The starting design is an antibody Fv modelled against flagellar assembly protein H from Bacillota, where it sits across a largely helical surface rich in glutamate. All structures and binding outcomes here are computed predictions, and none has been measured.

Target: MERIQEEMVKMSQDERDRYLYLREAMAASDRVSQLQSAENRGRREGKEEGRKEGIYQGKILTQISMIQKKVKKNKNLEQIVDELEEPMEEIKPIYDQVKQHPDKTAEEIYNLINNE

Starting design: VH: DVQLQESGPSLVKPSQTLSLTCSVTGDSVRYNIWSWIRKFPGNRLEYMGYVYLGRVTSYNPSLKSRISITRDTSKNQYYLDLNSVTTEDTATYYCANLQYMYWGQGTLVTVSA VL: DIVLTQSPATLSVTPGNSVSLSCRASQSVSSLLHWYQQKSHESPRLLIKYASRSVSGIPSRFRGRGRGTRFRLSINSVETEDFGMYFCQQSSSSPLTFGGGTKLEIK

The two are predicted to dock like this:
């Protein structure tokens, strides 16, 4: 399974040429207005992305912690899914990492999963 | 609000690779679980697989090594590649996020010589 | 794979009457069973999540119950817009699976 960055490297020559053309057209536009608009968009998108990442991180850290406790009690995957009543598709990827890394904290497991 | 839209060819020849794109607006493919599901003629639904947690994937064993699901966070898209298709792969293909119960509109792909 | 068996395959009803659709799992799925409606030429629409939890925007005439291996979807006072296919789906075991569906049609 190739990563997203590898797919970007596979862009056709025509797609890269069109990208370069668009970049040149933007440079020919009103520079001050474009810079102000881009800065405002970047600020809005950064704040909203940070909020979404924080909500996501909190959810995952909680799931990791709960799964770690159950694994320490020698519960298997099926028992954990049954007890948490959360979908297998959410539990299994975390369970596999918790089992593979019994000595890591929830935050370390989160960083391992999300730094890929 | 979140919207998912499938795109790709509607006709694929046997033995080729079926490649589909899901474009997502209103949410980020960087987070949560992003799935592909297909509906065969006769109304049978099959869960194909997902991408989650960076590069974590899970595939229906019935598709074995023929399937690949990837994502591009910069374009906010995720993809289905199904290799070596046969006429039995003719179906309506949906992208979906089942955690928040979002479905795309579906795209019919016919595999025919 | 967990097999979800839906019955009946087809259910004919006069609008205004109530119906109940069945979904049976080949092994326990706890409460991890969800109900979808799919009308012709539309994508599936979630009706009930986690066996019995309501979904925002879904009429209250749709109600789910069950746990383990036996589940039912009830539709009180069926309206003409309710005709179509109904699927159950489990998220307890990989791979995720769907039932074969129940067609709700006008009598």
């Amino acid at each position: 399974m190739e990563r997203i960055q590898e797919e970007m490297v596979k862009m056709s020559q025509d797609e890269r040429d069109r990208y370069l053309y668009l970049r040149e057209a933007m440079a020919a536009s009103d520079r001050v207005s474009q810079l102000q608009s881009a800065e405002n968009r970047g600020r809005r998108e950064g704040k909203e992305e940070g909020r979404k990442e924080g909500i996501y991180q909190g959810k995952i850290l909680t799931q990791i912690s709960m799964i770690q406790k159950k694994v320490k009690k020698n519960k298997n995957l099926e028992q954990i899914v049954d007890e948490l009543e959360e979908p297998m598709e959410e539990i299994k990827p975390i369970y596999d990492q918790v089992k593979q890394h019994p000595d890591k904290t929830a935050e370390e497991i989160y960083n391992l999963i999300n730094n890929e | 609000d979140v919207q998912l839209q499938e795109s790709g060819p509607s006709l694929v020849k046997p033995s080729q690779t079926l490649s589909l794109t899901c474009s997502v607006t209103g949410d980020s493919v960087r987070y949560n679980i992003w799935s592909w599901i297909r509906k065969f003629p006769g109304n049978r639904l099959e869960y194909m697989g997902y991408v989650y947690l960076g590069r974590v994937t899970s595939y229906n064993p019935s598709l074995k090594s023929r399937i690949s699901i990837t994502r591009d966070t910069s374009k906010n898209q995720y993809y289905l590649d199904l290799n070596s298709v046969t006429t039995e792969d003719t179906a309506t293909y949906y992208c979906a996020n089942l955690q928040y119960m979002y479905w795309g509109q579906g795209t019919l792909v016919t595999v025919s010589a | 794979d967990i097999v979800l068996t839906q019955s009946p395959a087809t259910l004919s009803v006069t609008p205004g009457n109530s119906v109940s659709l069945s979904c049976r799992a080949s092994q326990s799925v706890s409460s991890l069973l969800h109900w979808y409606q799919q009308k012709s030429h539309e994508s599936p629409r979630l009706l009930i999540k986690y066996a019995s939890r309501s979904v925002s925007g879904i009429p209250s005439r749709f109600r789910g119950r069950g746990r383990g291996t036996r589940f039912r979807l009830s539709i009180n006072s069926v309206e003409t817009e309710d005709f179509g296919m109904y699927f159950c789906q489990q998220s307890s075991s990989s791979p995720l699976t769907f039932g074969g569906g129940t067609k709700l049609e006008i009598k």

H: and L: mark the binder's heavy and light chains, and unprefixed residues belong to the target. Numbering is sequential along each chain and follows no antibody scheme.

In CDR-H1, H:Y31 rests against E53 and Y56. H:I33, H:Y50, H:Y52 and H:Q99 gather around E89 and E90, while CDR-H2 also covers P93 and I113 and pairs H:R55 with E116. On the light chain, L:L32 lies along the E85–P87 loop, L:S30 hydrogen-bonds to D82, and framework residue L:R67 forms a salt bridge with E85. L:S91 meets P87 and makes a backbone-to-backbone hydrogen bond with M88.

## Step 1: H:D27→E, H:R55→W, L:L96→F

In this variant, predicted binding is far weaker than in the starting design, which remains the current lead. H:D27 has no stable contact to lose and L:L96 only grazes E89, but tryptophan cannot reproduce the salt bridge from H:R55 to E116. That loss is a plausible cause, though the variant cannot be placed reliably and the mutations cannot be separated.

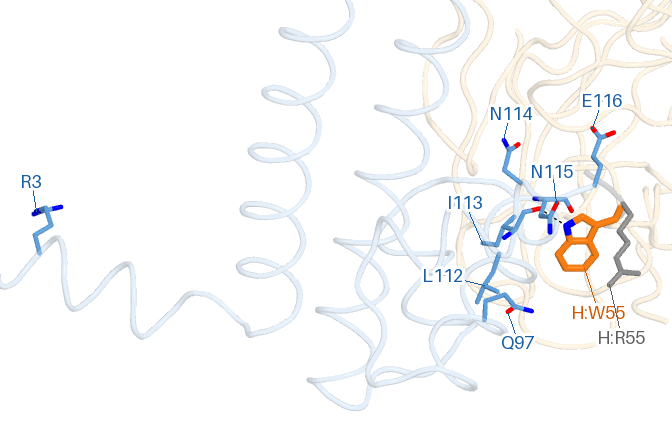
H:R55→W near target R3, Q97 and L112–E116, with the old side chain gray, the new one orange and target residues blue. In every panel, a dashed line is a polar contact in that particular model; the text follows the consensus of the predictions, so the two can differ.

## Step 2: H:Y31→L, H:N32→G, L:L32→D

Applied to the current lead, these mutations are predicted to strongly disfavor binding. No dependable pose emerges, so only the old contacts offer clues. The ring against E53 and Y56 is removed, as is the H:N32 side chain that brushes Y56. Aspartate also replaces a leucine beside E85 and E86, where it may be repelled.

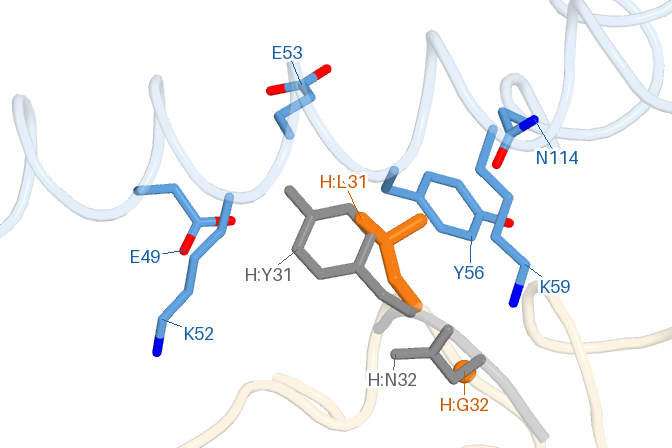
H:Y31→L and H:N32→G laid onto the earlier pose, near target E49, K52, E53 and Y56.

## Step 3: H:Y31→R

The predicted binding outlook for H:Y31→R is positive, and this variant becomes the current lead. Arginine keeps the tyrosine's packing against E53 and Y56, extends it to K52, and adds salt bridges to E49 and E53. Those glutamates lie one helical turn apart, within reach of one long, positive side chain. Their attraction apparently outweighs the nearby like charge of K52.

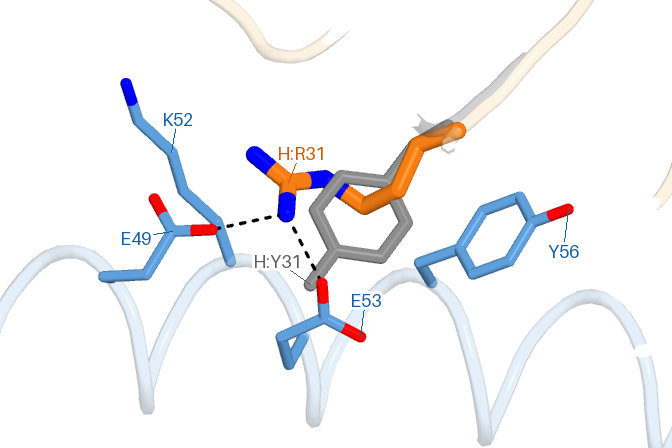
H:Y31→R beside target E49, K52, E53 and Y56.

## Step 4: H:R31→L, H:Y52→S, L:L32→K

The computed consequence is greatly weakened binding, so the current lead stays. Leucine cannot form the new salt bridges, and serine lacks the ring that H:Y52 lays against E90 and P93. Lysine might seem a good match for E85 and E86, which L:L32 contacts, but without a trustworthy pose its own effect is unknown.

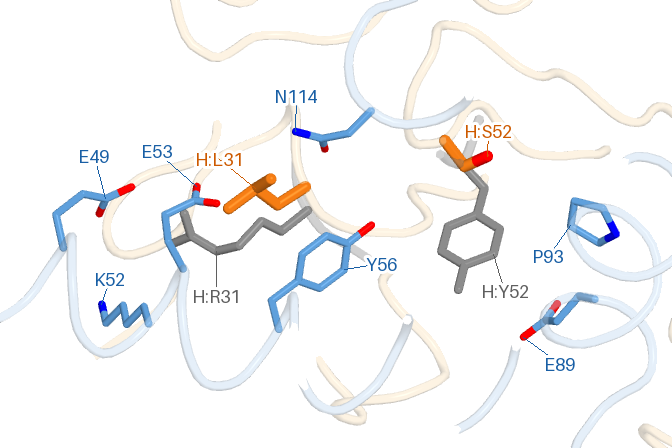
H:R31→L and H:Y52→S laid onto the earlier pose, with target residues including E49, E53, E89 and P93.

## Step 5: H:R31→K, L:Y50→W

The model gives this pair severely impaired binding, and neither mutation is kept. Both look conservative, yet the complex has no well-defined arrangement. Lysine retains the charge but lacks arginine's reach and broad hydrogen-bonding head, which may matter for spanning E49 and E53. Alternatively, tryptophan may crowd the E85–P87 loop, which L:Y50 in CDR-L2 only skims.

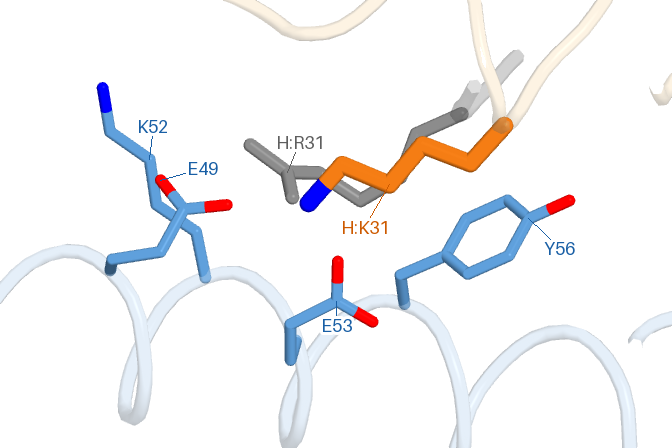
H:R31→K laid onto the earlier pose beside target E49, K52, E53 and Y56.

## Step 6: H:R31→Y, H:N32→I, L:S30→N

This variant is expected to bind far more weakly than the current lead and is dropped. H:I32 packs against Y56 as the asparagine does, and L:N30 makes fuller contact with D82. The restored tyrosine still covers E53 and Y56, but the arginine's salt bridges disappear, along with one from H:R30 to E53. Contacts from H:R55 to the E116 backbone and from H:Q99 to E90 also suffer. Lost charge pairing probably explains part of the decline.

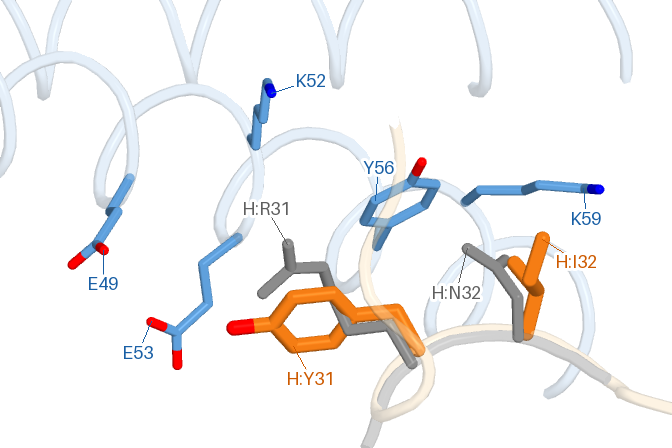
H:R31→Y and H:N32→I with target E49, K52, E53, Y56 and K59.

## Step 7: H:R31→G, L:Y50→R, L:S92→G

Made on the current lead, this set heavily disfavors predicted binding. Its position on the target is uncertain, so nothing shows whether L:R50 reaches E85 or E86. L:Y50 and L:S92 have only marginal contacts beforehand, the latter with V81 and M88. The clearest suspect is removal of the whole H:R31 side chain, though the new glycines could also loosen their loops.

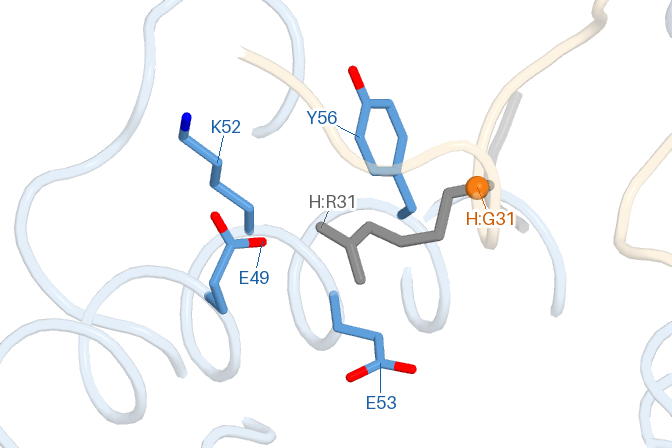
H:R31→G with target E49, K52, E53 and Y56.

## Step 8: H:N32→G, L:L96→Y

The modelled outlook for this pair is positive, and both mutations join the current lead. In CDR-L3, where leucine hardly reaches E89, tyrosine packs against it and hydrogen-bonds to its backbone. H:G32 trades side-chain packing on Y56 for a hydrogen bond from its own backbone, and H:L53 gains contact with Y56. Either mutation could supply the benefit. H:N32→G also appears in step 2, so a poor combination need not rule out each of its members.

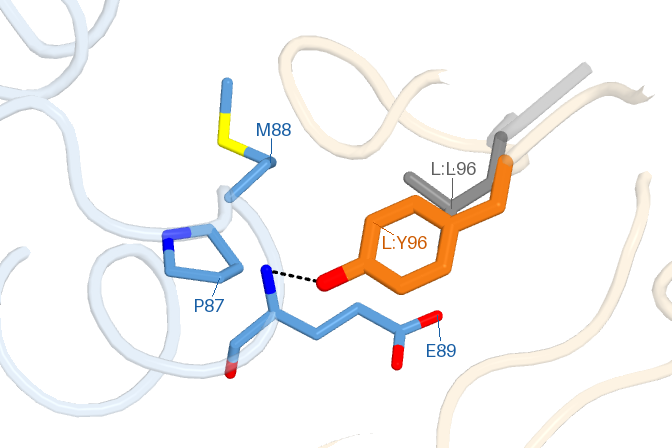
L:L96→Y beside target P87, M88 and E89.

## Step 9: H:R31→S, L:S30→R

The predicted consequence is much weaker binding, leaving the current lead in place. Serine has neither the length nor the charge to bridge E49 and E53. L:S30 sits at the edge of D82 and E85, a reasonable setting for arginine, but adding one there does not rescue the pair. The pose is too uncertain to assign new contacts.

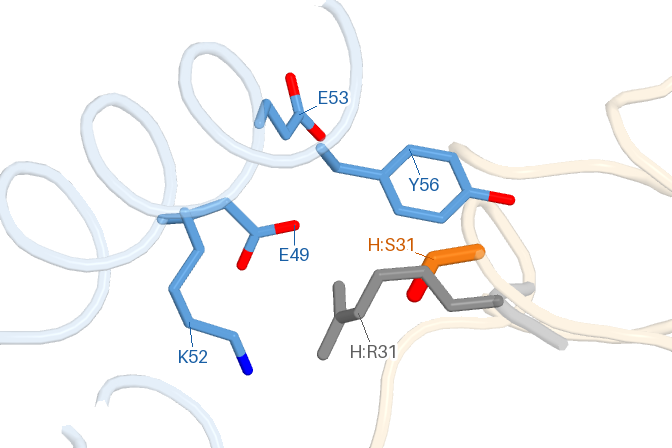
H:R31→S with target E49, K52, E53 and Y56.

## Step 10: H:I33→N, H:G54→S, L:S31→K

The model returns essentially unaltered binding, and the current lead stays. H:S54 hydrogen-bonds to the I113 backbone and rests against N114, where glycine makes only glancing contact. Meanwhile, H:N33 gives up most of the isoleucine's packing on E89 and E90, and L:K31 loses the serine's hydrogen bond to E85. Elsewhere, H:Y52 and H:Q99 gain contacts with E90 as H:L53 leaves Y56. The gains and losses may simply cancel.

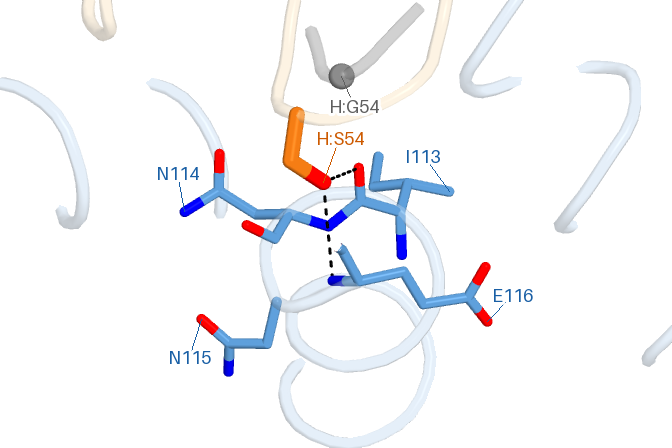
H:G54→S beside target I113, N114, N115 and E116.

## Step 11: H:Q99→N, L:S31→R, L:S91→V

In this variant, computed binding falls far below that of the current lead. H:N99 in CDR-H3 replaces packing on E90 with a hydrogen bond, but L:V91 loses both the P87 packing and the M88 backbone bond. L:R31 gives up the hydrogen bond to E85 and merely brushes D82. E85 also loses L:L32 and L:R67, although it gains L:R53 as a partner. Together, these changes suggest a poorer fit of the light chain on this loop.

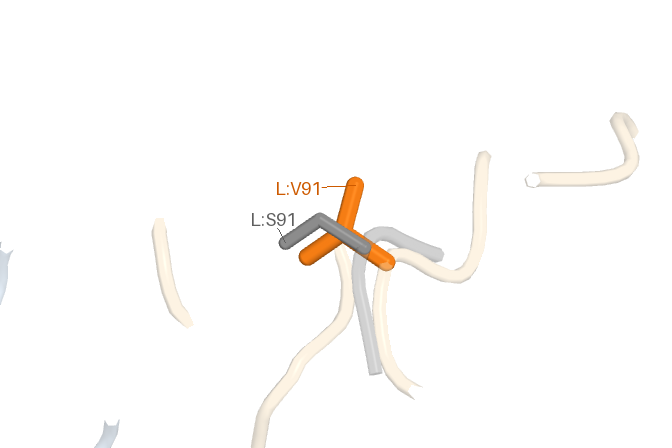
L:S91→V with the old binder laid onto the new pose and no target residue close enough to draw.

## Step 12: H:G26→R, L:S92→I, L:S93→T

Applied to the current lead, these mutations sharply disfavor modelled binding and are discarded. H:R26 loses the glycine's backbone hydrogen bond to K52, and the faint contacts of the CDR-L3 serines around V81 and M88 vanish. Unchanged L:S91 also loses its hold on P87 and M88. Bulkier, branched neighbors may displace it, though that effect is not isolated here.

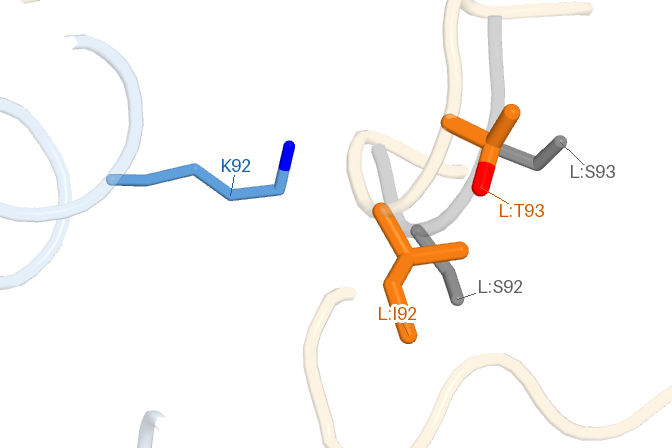
L:S92→I and L:S93→T near target K92, with the old binder laid onto the new pose.

## Step 13: H:I33→K

The predicted outlook for H:I33→K is strongly negative, so isoleucine stays. Lysine does form a salt bridge with E90, but it loses the packing on E89 and the pose shifts. H:Y52 no longer packs against P93, nor H:Q99 against E90, nor L:S91 against P87. Despite new hydrogen bonds elsewhere, accommodating a long, charged side chain at this central position seems to cost more than it returns.

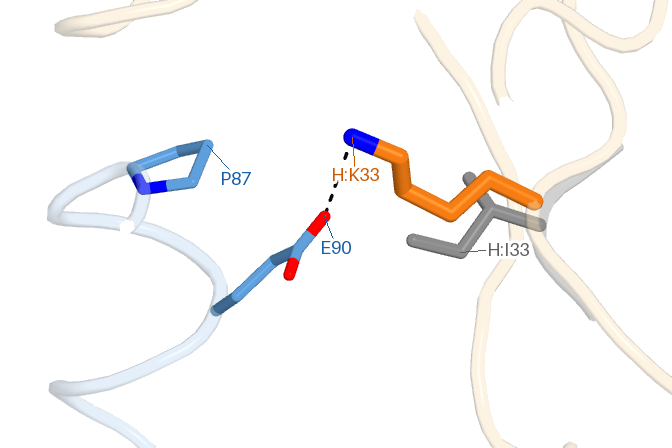
H:I33→K near target P87 and E90, with the old binder laid onto the new pose.

## Step 14: H:R31→F, H:G32→S, L:Y96→L

The expected consequence is a large loss of binding, and the current lead is unchanged. Phenylalanine retains only packing on E53, with no salt bridges. H:S32 loses the bond to Y56, and L:L96 still contacts E89 but has no hydroxyl to offer its backbone. New hydrogen bonds from H:G54 to I113 and L:S30 to D82 apparently cannot compensate.

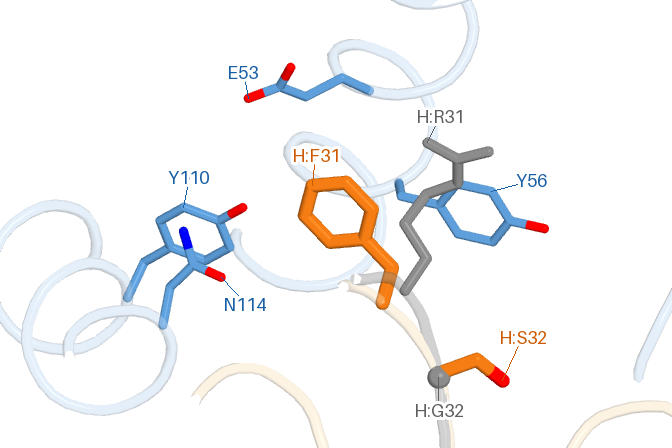
H:R31→F and H:G32→S with target E53, Y56, Y110 and N114, the old binder laid onto the new pose.

## Step 15: H:G26→S, H:G54→P, L:S31→N

The model predicts improved binding, and all three mutations enter the current lead. H:P54 turns the glycine's slight contact into packing along N114, N115 and E116, and its ring may also stiffen CDR-H2. L:N31 preserves the hydrogen bond to E85 and adds packing, while H:S26 keeps the backbone bond to K52. H:G32 and H:L53 lose their Y56 contacts, which therefore look dispensable. The added packing plausibly explains the gain, but no single mutation can be credited.

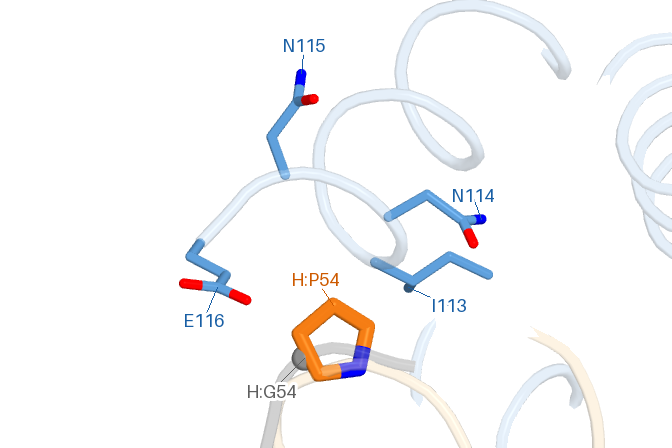
H:G54→P beside target I113, N114, N115 and E116.

## What the predictions favor

The best design is the step 15 variant, predicted to bind far better than the start and with a confidently modelled interface. It carries H:G26→S, H:Y31→R, H:N32→G, H:G54→P, L:S31→N and L:L96→Y.

Final design: VH: DVQLQESGPSLVKPSQTLSLTCSVTSDSVRRGIWSWIRKFPGNRLEYMGYVYLPRVTSYNPSLKSRISITRDTSKNQYYLDLNSVTTEDTATYYCANLQYMYWGQGTLVTVSA VL: DIVLTQSPATLSVTPGNSVSLSCRASQSVSNLLHWYQQKSHESPRLLIKYASRSVSGIPSRFRGRGRGTRFRLSINSVETEDFGMYFCQQSSSSPYTFGGGTKLEIK

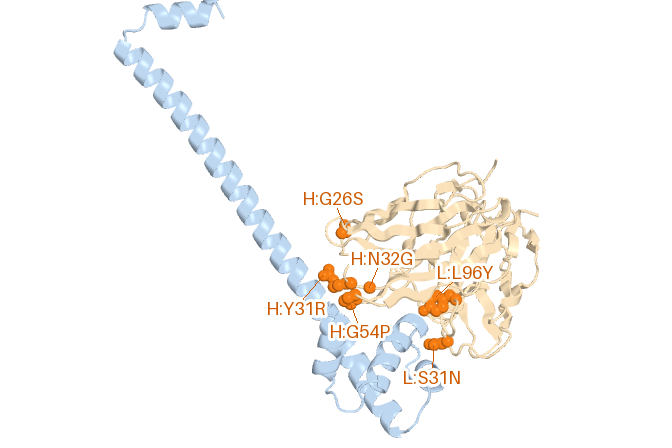
The whole final complex, with the target pale blue, the binder pale orange and side chains that differ from the start as orange spheres.

The clearest predicted preference is for arginine at H:31, which pairs with E49 and E53 alongside H:R30. It is the only gain isolated by a single mutation, and every variant replacing it fares much worse, although each carries other mutations too.

Around E85–E90, the predictions mostly favor close-fitting neutral side chains. These include isoleucine at H:33, a hydrogen-bonding tyrosine at L:96, a compact polar residue at L:31 and leucine at L:32, with L:R67 supplying a charge partner for E85. Small residues at L:91–93 appear to preserve the backbone bond to M88. Toward P93 and the target's C-terminus, the favored design packs with H:Y52, H:L53, H:V56 and a proline at H:54, and keeps H:R55 beside E116.

The changes to avoid are stripping the arginine from H:31, adding branched bulk around L:S91, and introducing positive charge merely because the target is acidic. At H:33, even a modelled salt bridge comes with much weaker predicted binding when the surrounding packing is lost.